A glutamate stands out on the target, a multidrug transporter, because it meets both charged and hydrophobic side chains of a 65-residue minibinder. All structures and changes in binding described here are computed, with none measured.

Target sequence: MNKLLVHIITGVENPSRSVLGFLVAKSAIEDGNDVTIFCAGDGVTSLHEITTSEMQGVGLGTLADHLVVLKEKGAKLYASGKSAQARGISKEQLESLGFTPATPNKLVELTFEADRVLIY

Starting binder: NKLERAIQLLKQAKSNFKEVEKKRREARKYAKAGDKEKLEVARSLAQIYLFLFRLKIRKAIEALN

Co-folded model of the target and the binder:
Amino acid sequence: MNKLLVHIITGVENPSRSVLGFLVAKSAIEDGNDVTIFCAGDGVTSLHEITTSEMQGVGLGTLADHLVVLKEKGAKLYASGKSAQARGISKEQLESLGFTPATPNKLVELTFEADRVLIY
Amino acid sequence: NKLERAIQLLKQAKSNFKEVEKKRREARKYAKAGDKEKLEVARSLAQIYLFLFRLKIRKAIEALN
Repeated sequence: MNKLLVHIITGVENPSRSVLGFLVAKSAIEDGNDVTIFCAGDGVTSLHEITTSEMQGVGLGTLADHLVVLKEKGAKLYASGKSAQARGISKEQLESLGFTPATPNKLVELTFEADRVLIY
Repeated sequence: NKLERAIQLLKQAKSNFKEVEKKRREARKYAKAGDKEKLEVARSLAQIYLFLFRLKIRKAIEALN
């Protein structure tokens, strides 16, 4: 079992790239890997209450569909609390999607724990 | 019918773009006031509404085939 960290820093400014990160994470957990997602920077805008249901990528499906599978298979979901606060995304919104607000220290810990890291 | 659906999507796009303009005005106000936190939130909301605007335009085109 391999540990994969998918670090997503792209959001609504490039919906296909953002959704691709979630799709790759989904593919990895479907293959039986231990998958963690950490959204930070503009990547948290994909989790905003008015955008999450609208996020889709060209040929990549929707964020909402990918999140269902990721949650069902036990992916660990984190989002930068500071990035979200700066962008008007509430802690409650993050938690409603299954995301745990976290700090840069947590990202560094997850990075050192992971076998591989992908960045989107 | 297809045209009615496209018109409703275009009305939603117009509403989203009005929100973009509003958030850009708020961002200019907060920049002049030196309110960095509110400036960043306003800029993010403008970016979010711009995404929604573009999406509704694309969906309206798709509704017409």

That glutamate is E54, and the binder faces it with helix 2. Binder K56 and K59 form salt bridges to it, while F51, L52 and L55 pack against it. Nearby, binder I48 rests on target H48, I50 and T51, and binder S44 and V41 meet target R87 and G88, respectively. Every edit is made in the binder, starting from the best design so far.

Step 1 is I48L, at the isoleucine lying against target H48, I50 and T51. The change leaves predicted affinity about the same and is not kept. Leucine holds those contacts and adds target V12 and T45, but binder F51 loses target E54 and M55. These and other shifts may cancel out.

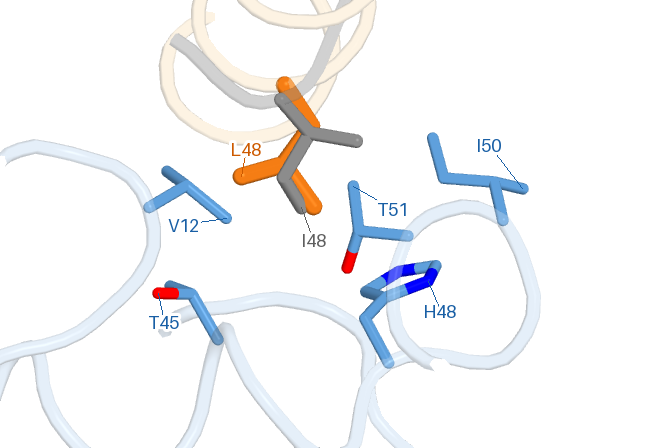
I48L, with the old side chain gray, the new one orange, and target V12, T45, H48, I50 and T51 blue. In every panel, a dashed line is a polar contact in that particular model; the discussion ignores those that don't recur across predictions.

Step 2 pairs E21I, on helix 1 and out of steady contact, with Q47S, where glutamine leans on target V12. By the model's reckoning, this variant is a stronger binder than the start, and both edits carry forward. I21 stays off the target, S47 only grazes V12, and binder L45 loses target H48. The contacts do not explain the gain, and neither edit can be credited alone.

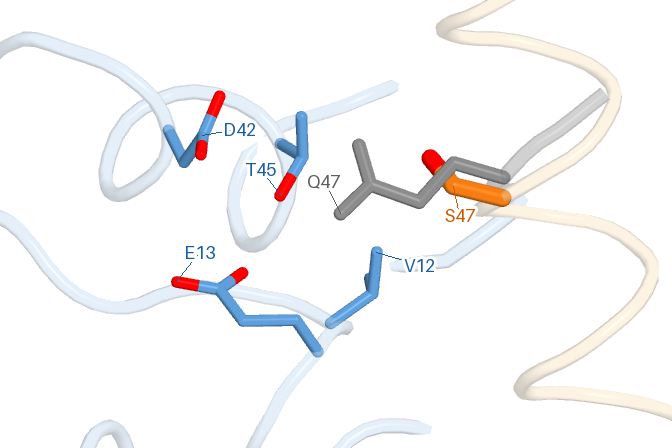
Q47S with target V12, E13, D42 and T45.

Step 3 is S44N, replacing the serine that sits against target R87. Per the model, binding moves sharply downward, so serine stays. Asparagine keeps the packing and adds a hydrogen bond to the R87 backbone. Fitting and desolvating the larger amide may cost more than that bond returns.

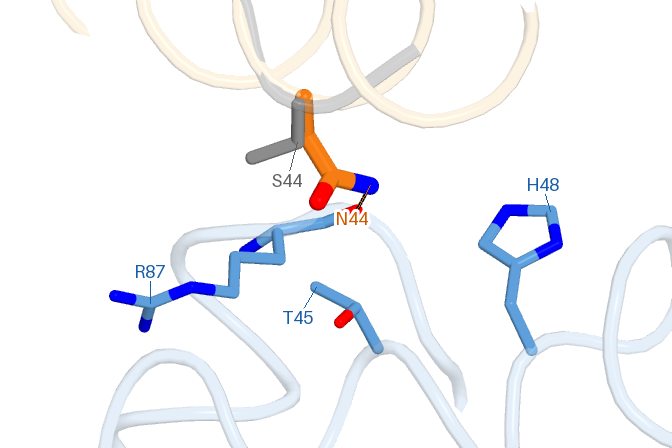
S44N with target T45, H48 and R87.

Step 4 combines S44W and I48Y, at the residues touching target R87 and the H48, I50 and T51 patch, respectively. The computed call is that binding is far down, and the pair is dropped. The variant cannot be placed reliably on the target. Two bulky rings may keep the helix from seating, though their effects cannot be separated.

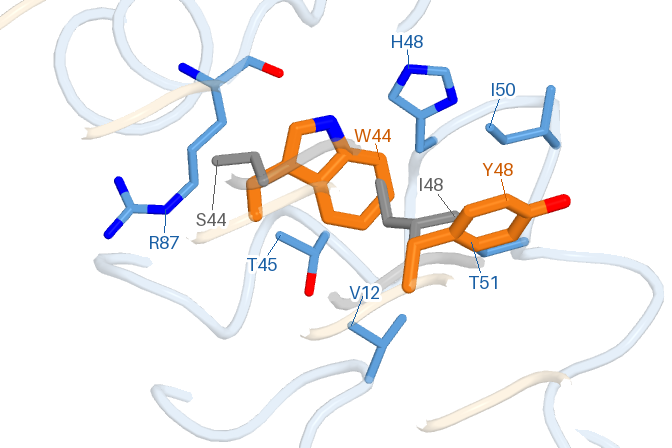
S44W and I48Y with target V12, T45, H48, I50, T51 and R87.

Step 5 is Y49V, at a tyrosine resting on target I50. If it goes ahead, the best design so far is expected to remain the better binder, so tyrosine stays. Valine hardly reaches I50, although binder L45 regains target H48. The ring probably covers hydrophobic surface that a short side chain leaves exposed.

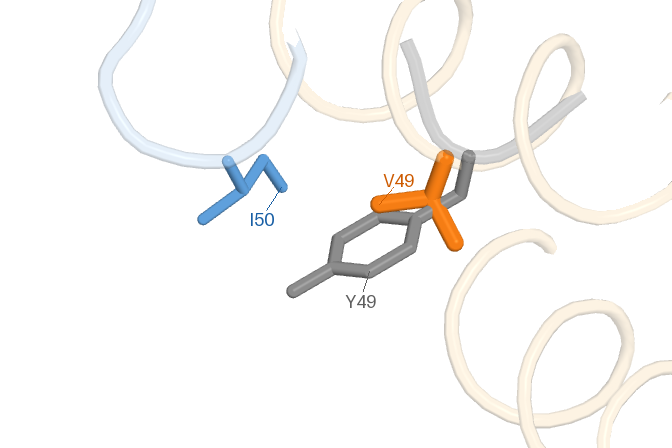
Y49V with target I50.

Step 6 looks at R58V and K59Y. In the current model both old residues brush target Q56, and K59 only skims E54. The predicted call is greatly reduced binding, and neither edit is kept. Y59 hydrogen-bonds to Q56, while V58 has no steady partner. Removing two positive charges near the acidic E54 is a plausible cause.

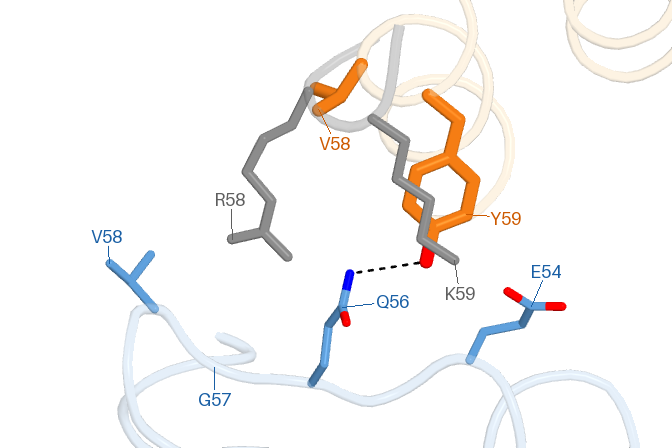
R58V and K59Y with target E54, Q56, G57 and V58.

Step 7 is I48M, again at the isoleucine on target H48, I50 and T51. The change increases the binder's predicted affinity and carries forward. Methionine adds target V12 and T45, binder L45 regains target H48, and binder V41 forms a backbone-to-backbone hydrogen bond with target A86. Leucine reaches the same residues without a gain, so the advantage may lie in a flexible, unbranched chain that fills the site without unsettling binder F51.

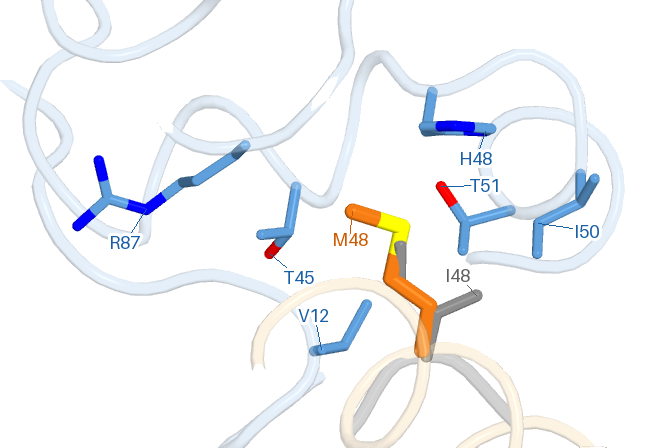
I48M with target V12, T45, H48, I50, T51 and R87.

Step 8 joins V41S and L45V. V41 lies on target G88 and has its backbone bond to A86, while L45 covers target H48. By the model's reckoning, the variant is a much weaker binder than the best design so far, and it is set aside. Serine keeps the A86 bond and adds one to the G88 backbone, but V45 only grazes target H48 and R87. The new polar contact apparently cannot make up for thinner hydrophobic packing at these positions.

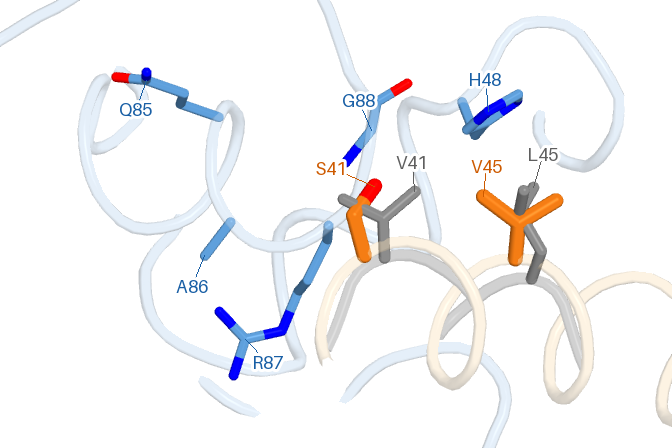
V41S and L45V with target H48, Q85, A86, R87 and G88.

Step 9 is V41A alone, at the same valine beside target A86 and G88. Modelled binding moves downward, and valine stays. Alanine preserves the backbone bond but loses the packing on G88, which suggests that valine's methyl groups matter against this glycine.

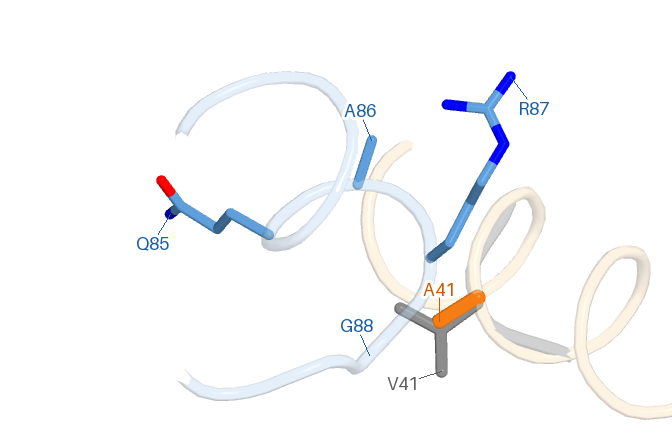
V41A with target Q85, A86, R87 and G88.

Step 10 is S44D, at the serine touching target R87. The model's call is that binding is steeply down, so the edit is dropped. Aspartate forms a salt bridge with R87 but also sits near target D42, and binder V41 loses its backbone bond to target A86. Repulsion may contribute, but neutral asparagine also fares badly, so limited room could be the shared cause.

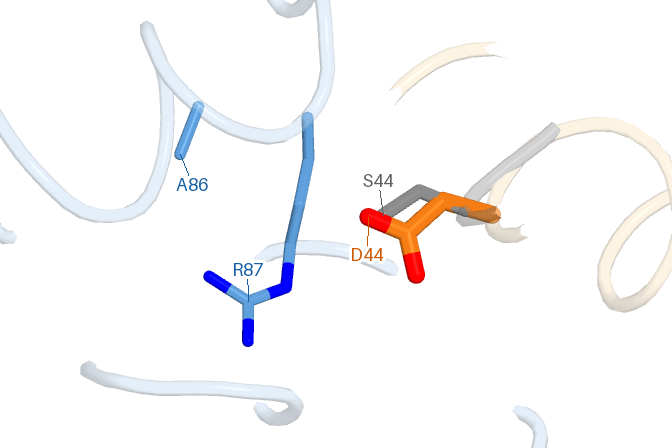
S44D with target A86 and R87.

Step 11 pairs E37N, at a glutamate just brushing target Q85, with V41I, at the valine on target A86 and G88. If both go ahead, the best design so far is predicted to be roughly matched, so it stands. N37 has no lasting contact, and I41 lies against target R87 and G88. The A86 bond goes, as does an intermittent salt bridge from binder K59 to target E54. Isoleucine seems a workable substitute for valine, at least in this pairing.

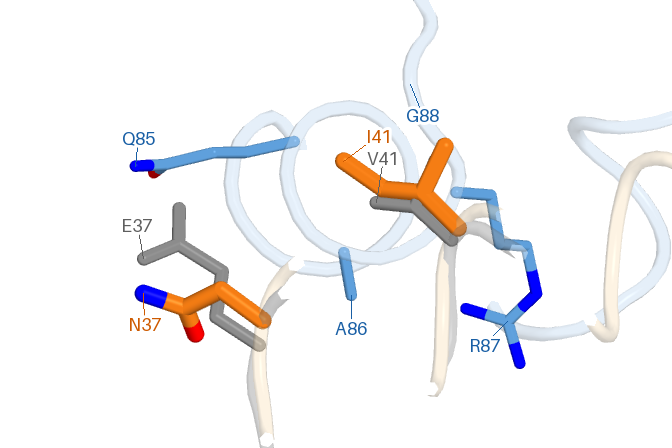
E37N and V41I with target Q85, A86, R87 and G88.

Step 12 looks at L9Y on helix 1 and L39K on helix 2, where neither leucine steadily touches the target. The predicted call is enhanced binding, and both edits carry forward. The new residues also stay off the target, and the bonds from binder V41 to target A86 and binder K59 to target E54 drop out. The contacts offer no explanation, though an indirect effect through the binder's fold is possible.

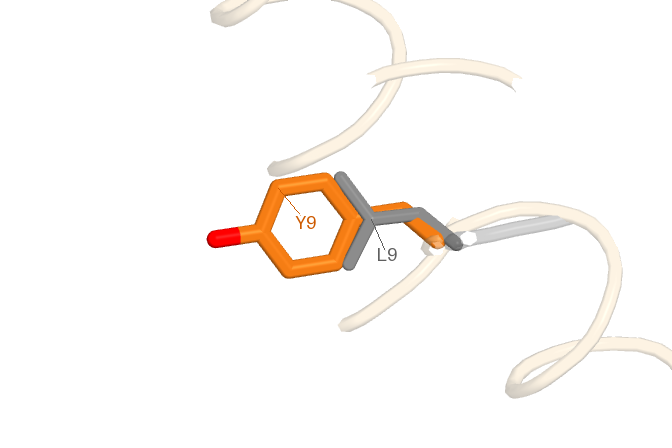
L9Y, with no target residue close enough to draw.

Step 13 is L52F, at the leucine nestled against target I50 and E54. The change greatly decreases predicted affinity and is not kept. Phenylalanine retains both contacts and adds target T51, but binder V41 loses target R87 and binder L55 loses target Q56. Losses at both ends suggest that the larger ring shifts the whole helix.

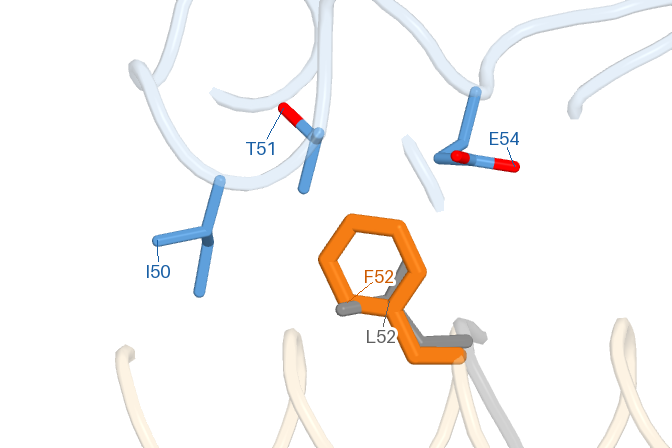
L52F with target I50, T51 and E54.

Step 14 combines M48S and F51I. M48 spans target V12, T45, H48, I50 and T51, while F51 covers target V12, P15, T51, E54 and M55. By the model's reckoning, this is a far weaker binder, and the pair is discarded. No dependable bound arrangement emerges. Shrinking both central side chains probably hollows out the interface, with each edit's share unknown.

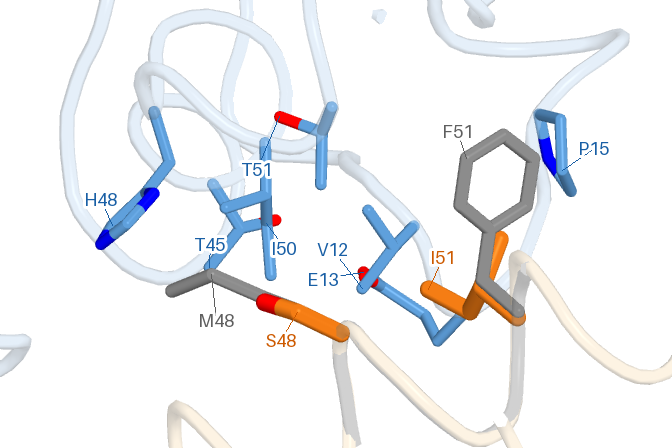
M48S and F51I, laid onto the earlier design's pose, with target V12, E13, P15, T45, H48, I50 and T51.

Step 15 is L45P, at the leucine covering target H48. Per the model, binding moves far downward, and leucine stays. Proline makes no steady contact, binder V41 leaves target R87 and G88, and binder L55 leaves target Q56. Proline lacks the backbone hydrogen that a helix needs for bonding, so distortion of helix 2 likely adds to the local loss.

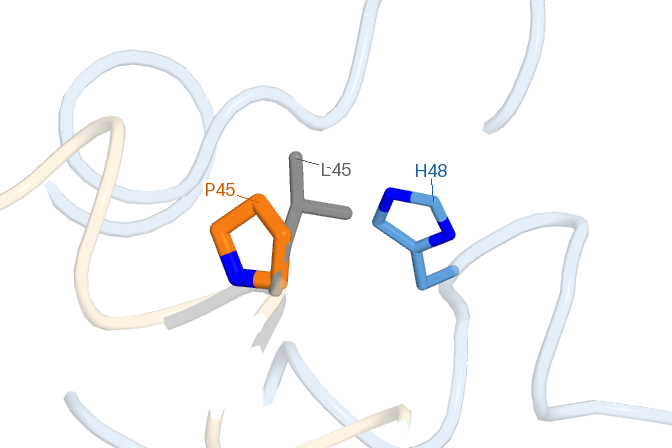
L45P with target H48.

Step 16 is M48I, at the methionine touching target V12, T45, H48, I50 and T51. The computed call is that binding is down, so methionine stays. Isoleucine keeps every partner except T45. Since leucine reaches T45 without benefit in step 1, the way methionine fits probably matters more than that contact alone.

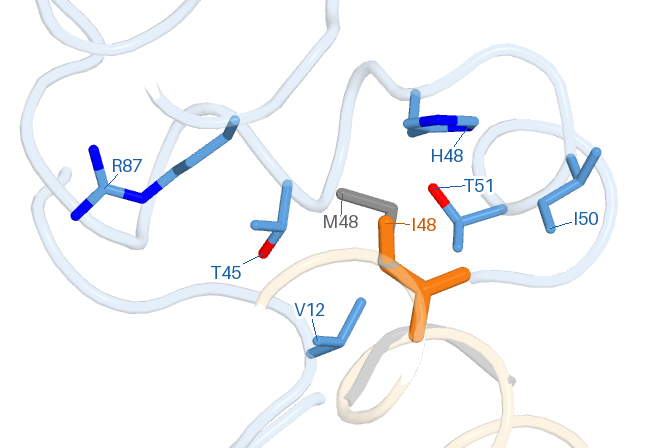
M48I with target V12, T45, H48, I50, T51 and R87.

Step 17 pairs S44Q, at the serine on target R87, with M48W, at the methionine in the patch around target H48. If they go ahead, the best design so far is expected to be much the better binder, so neither is kept. The model finds no trustworthy placement for the variant. As in step 4, enlarging both positions together probably crowds the interface.

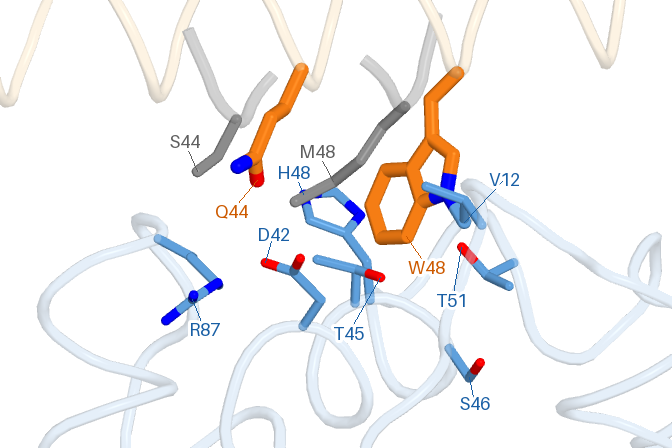
S44Q and M48W with target V12, D42, T45, S46, H48, T51 and R87.

The best design overall comes from step 12 and carries L9Y, E21I, L39K, Q47S and I48M. It is predicted to bind far better than the start, with a confidently modelled interface.

Final binder: NKLERAIQYLKQAKSNFKEVIKKRREARKYAKAGDKEKKEVARSLASMYLFLFRLKIRKAIEALN

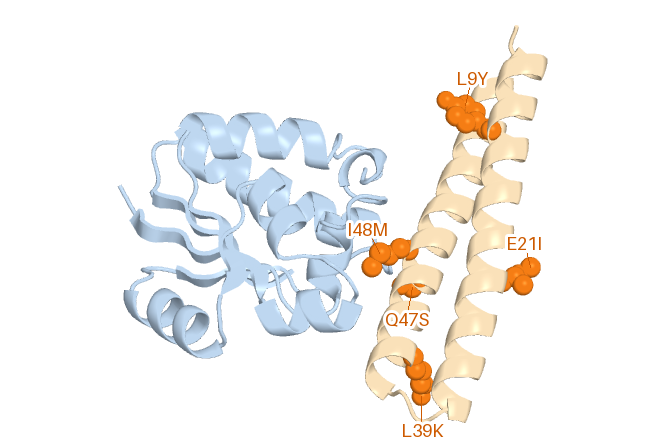
The final complex, with the target pale blue, the binder pale orange, and side chains that differ from the start as orange spheres.

For this target, the predictions favor an unbroken helix with a closely fitted hydrophobic face. At its centre they prefer methionine at binder position 48, reaching target V12, T45, H48, I50 and T51, alongside the binder's aromatic F51. Around these, they favor a branched hydrophobic residue at 41 against target G88, leucine at 45 on target H48, tyrosine at 49 on target I50, and leucine at 52. Position 44 does best as a small serine beside target R87. Binder L55 packs against target E54 and Q56, and binder K56 keeps a salt bridge to E54, although neither is varied.

The predictions disfavor larger or acidic residues at 44, phenylalanine at 52, proline at 45, and shorter side chains at 41 or 49. They also disfavor shrinking 48 and 51 together, or replacing both positive residues at 58 and 59. An added hydrogen bond or salt bridge does not by itself improve predicted binding here, while edits away from the interface sometimes do.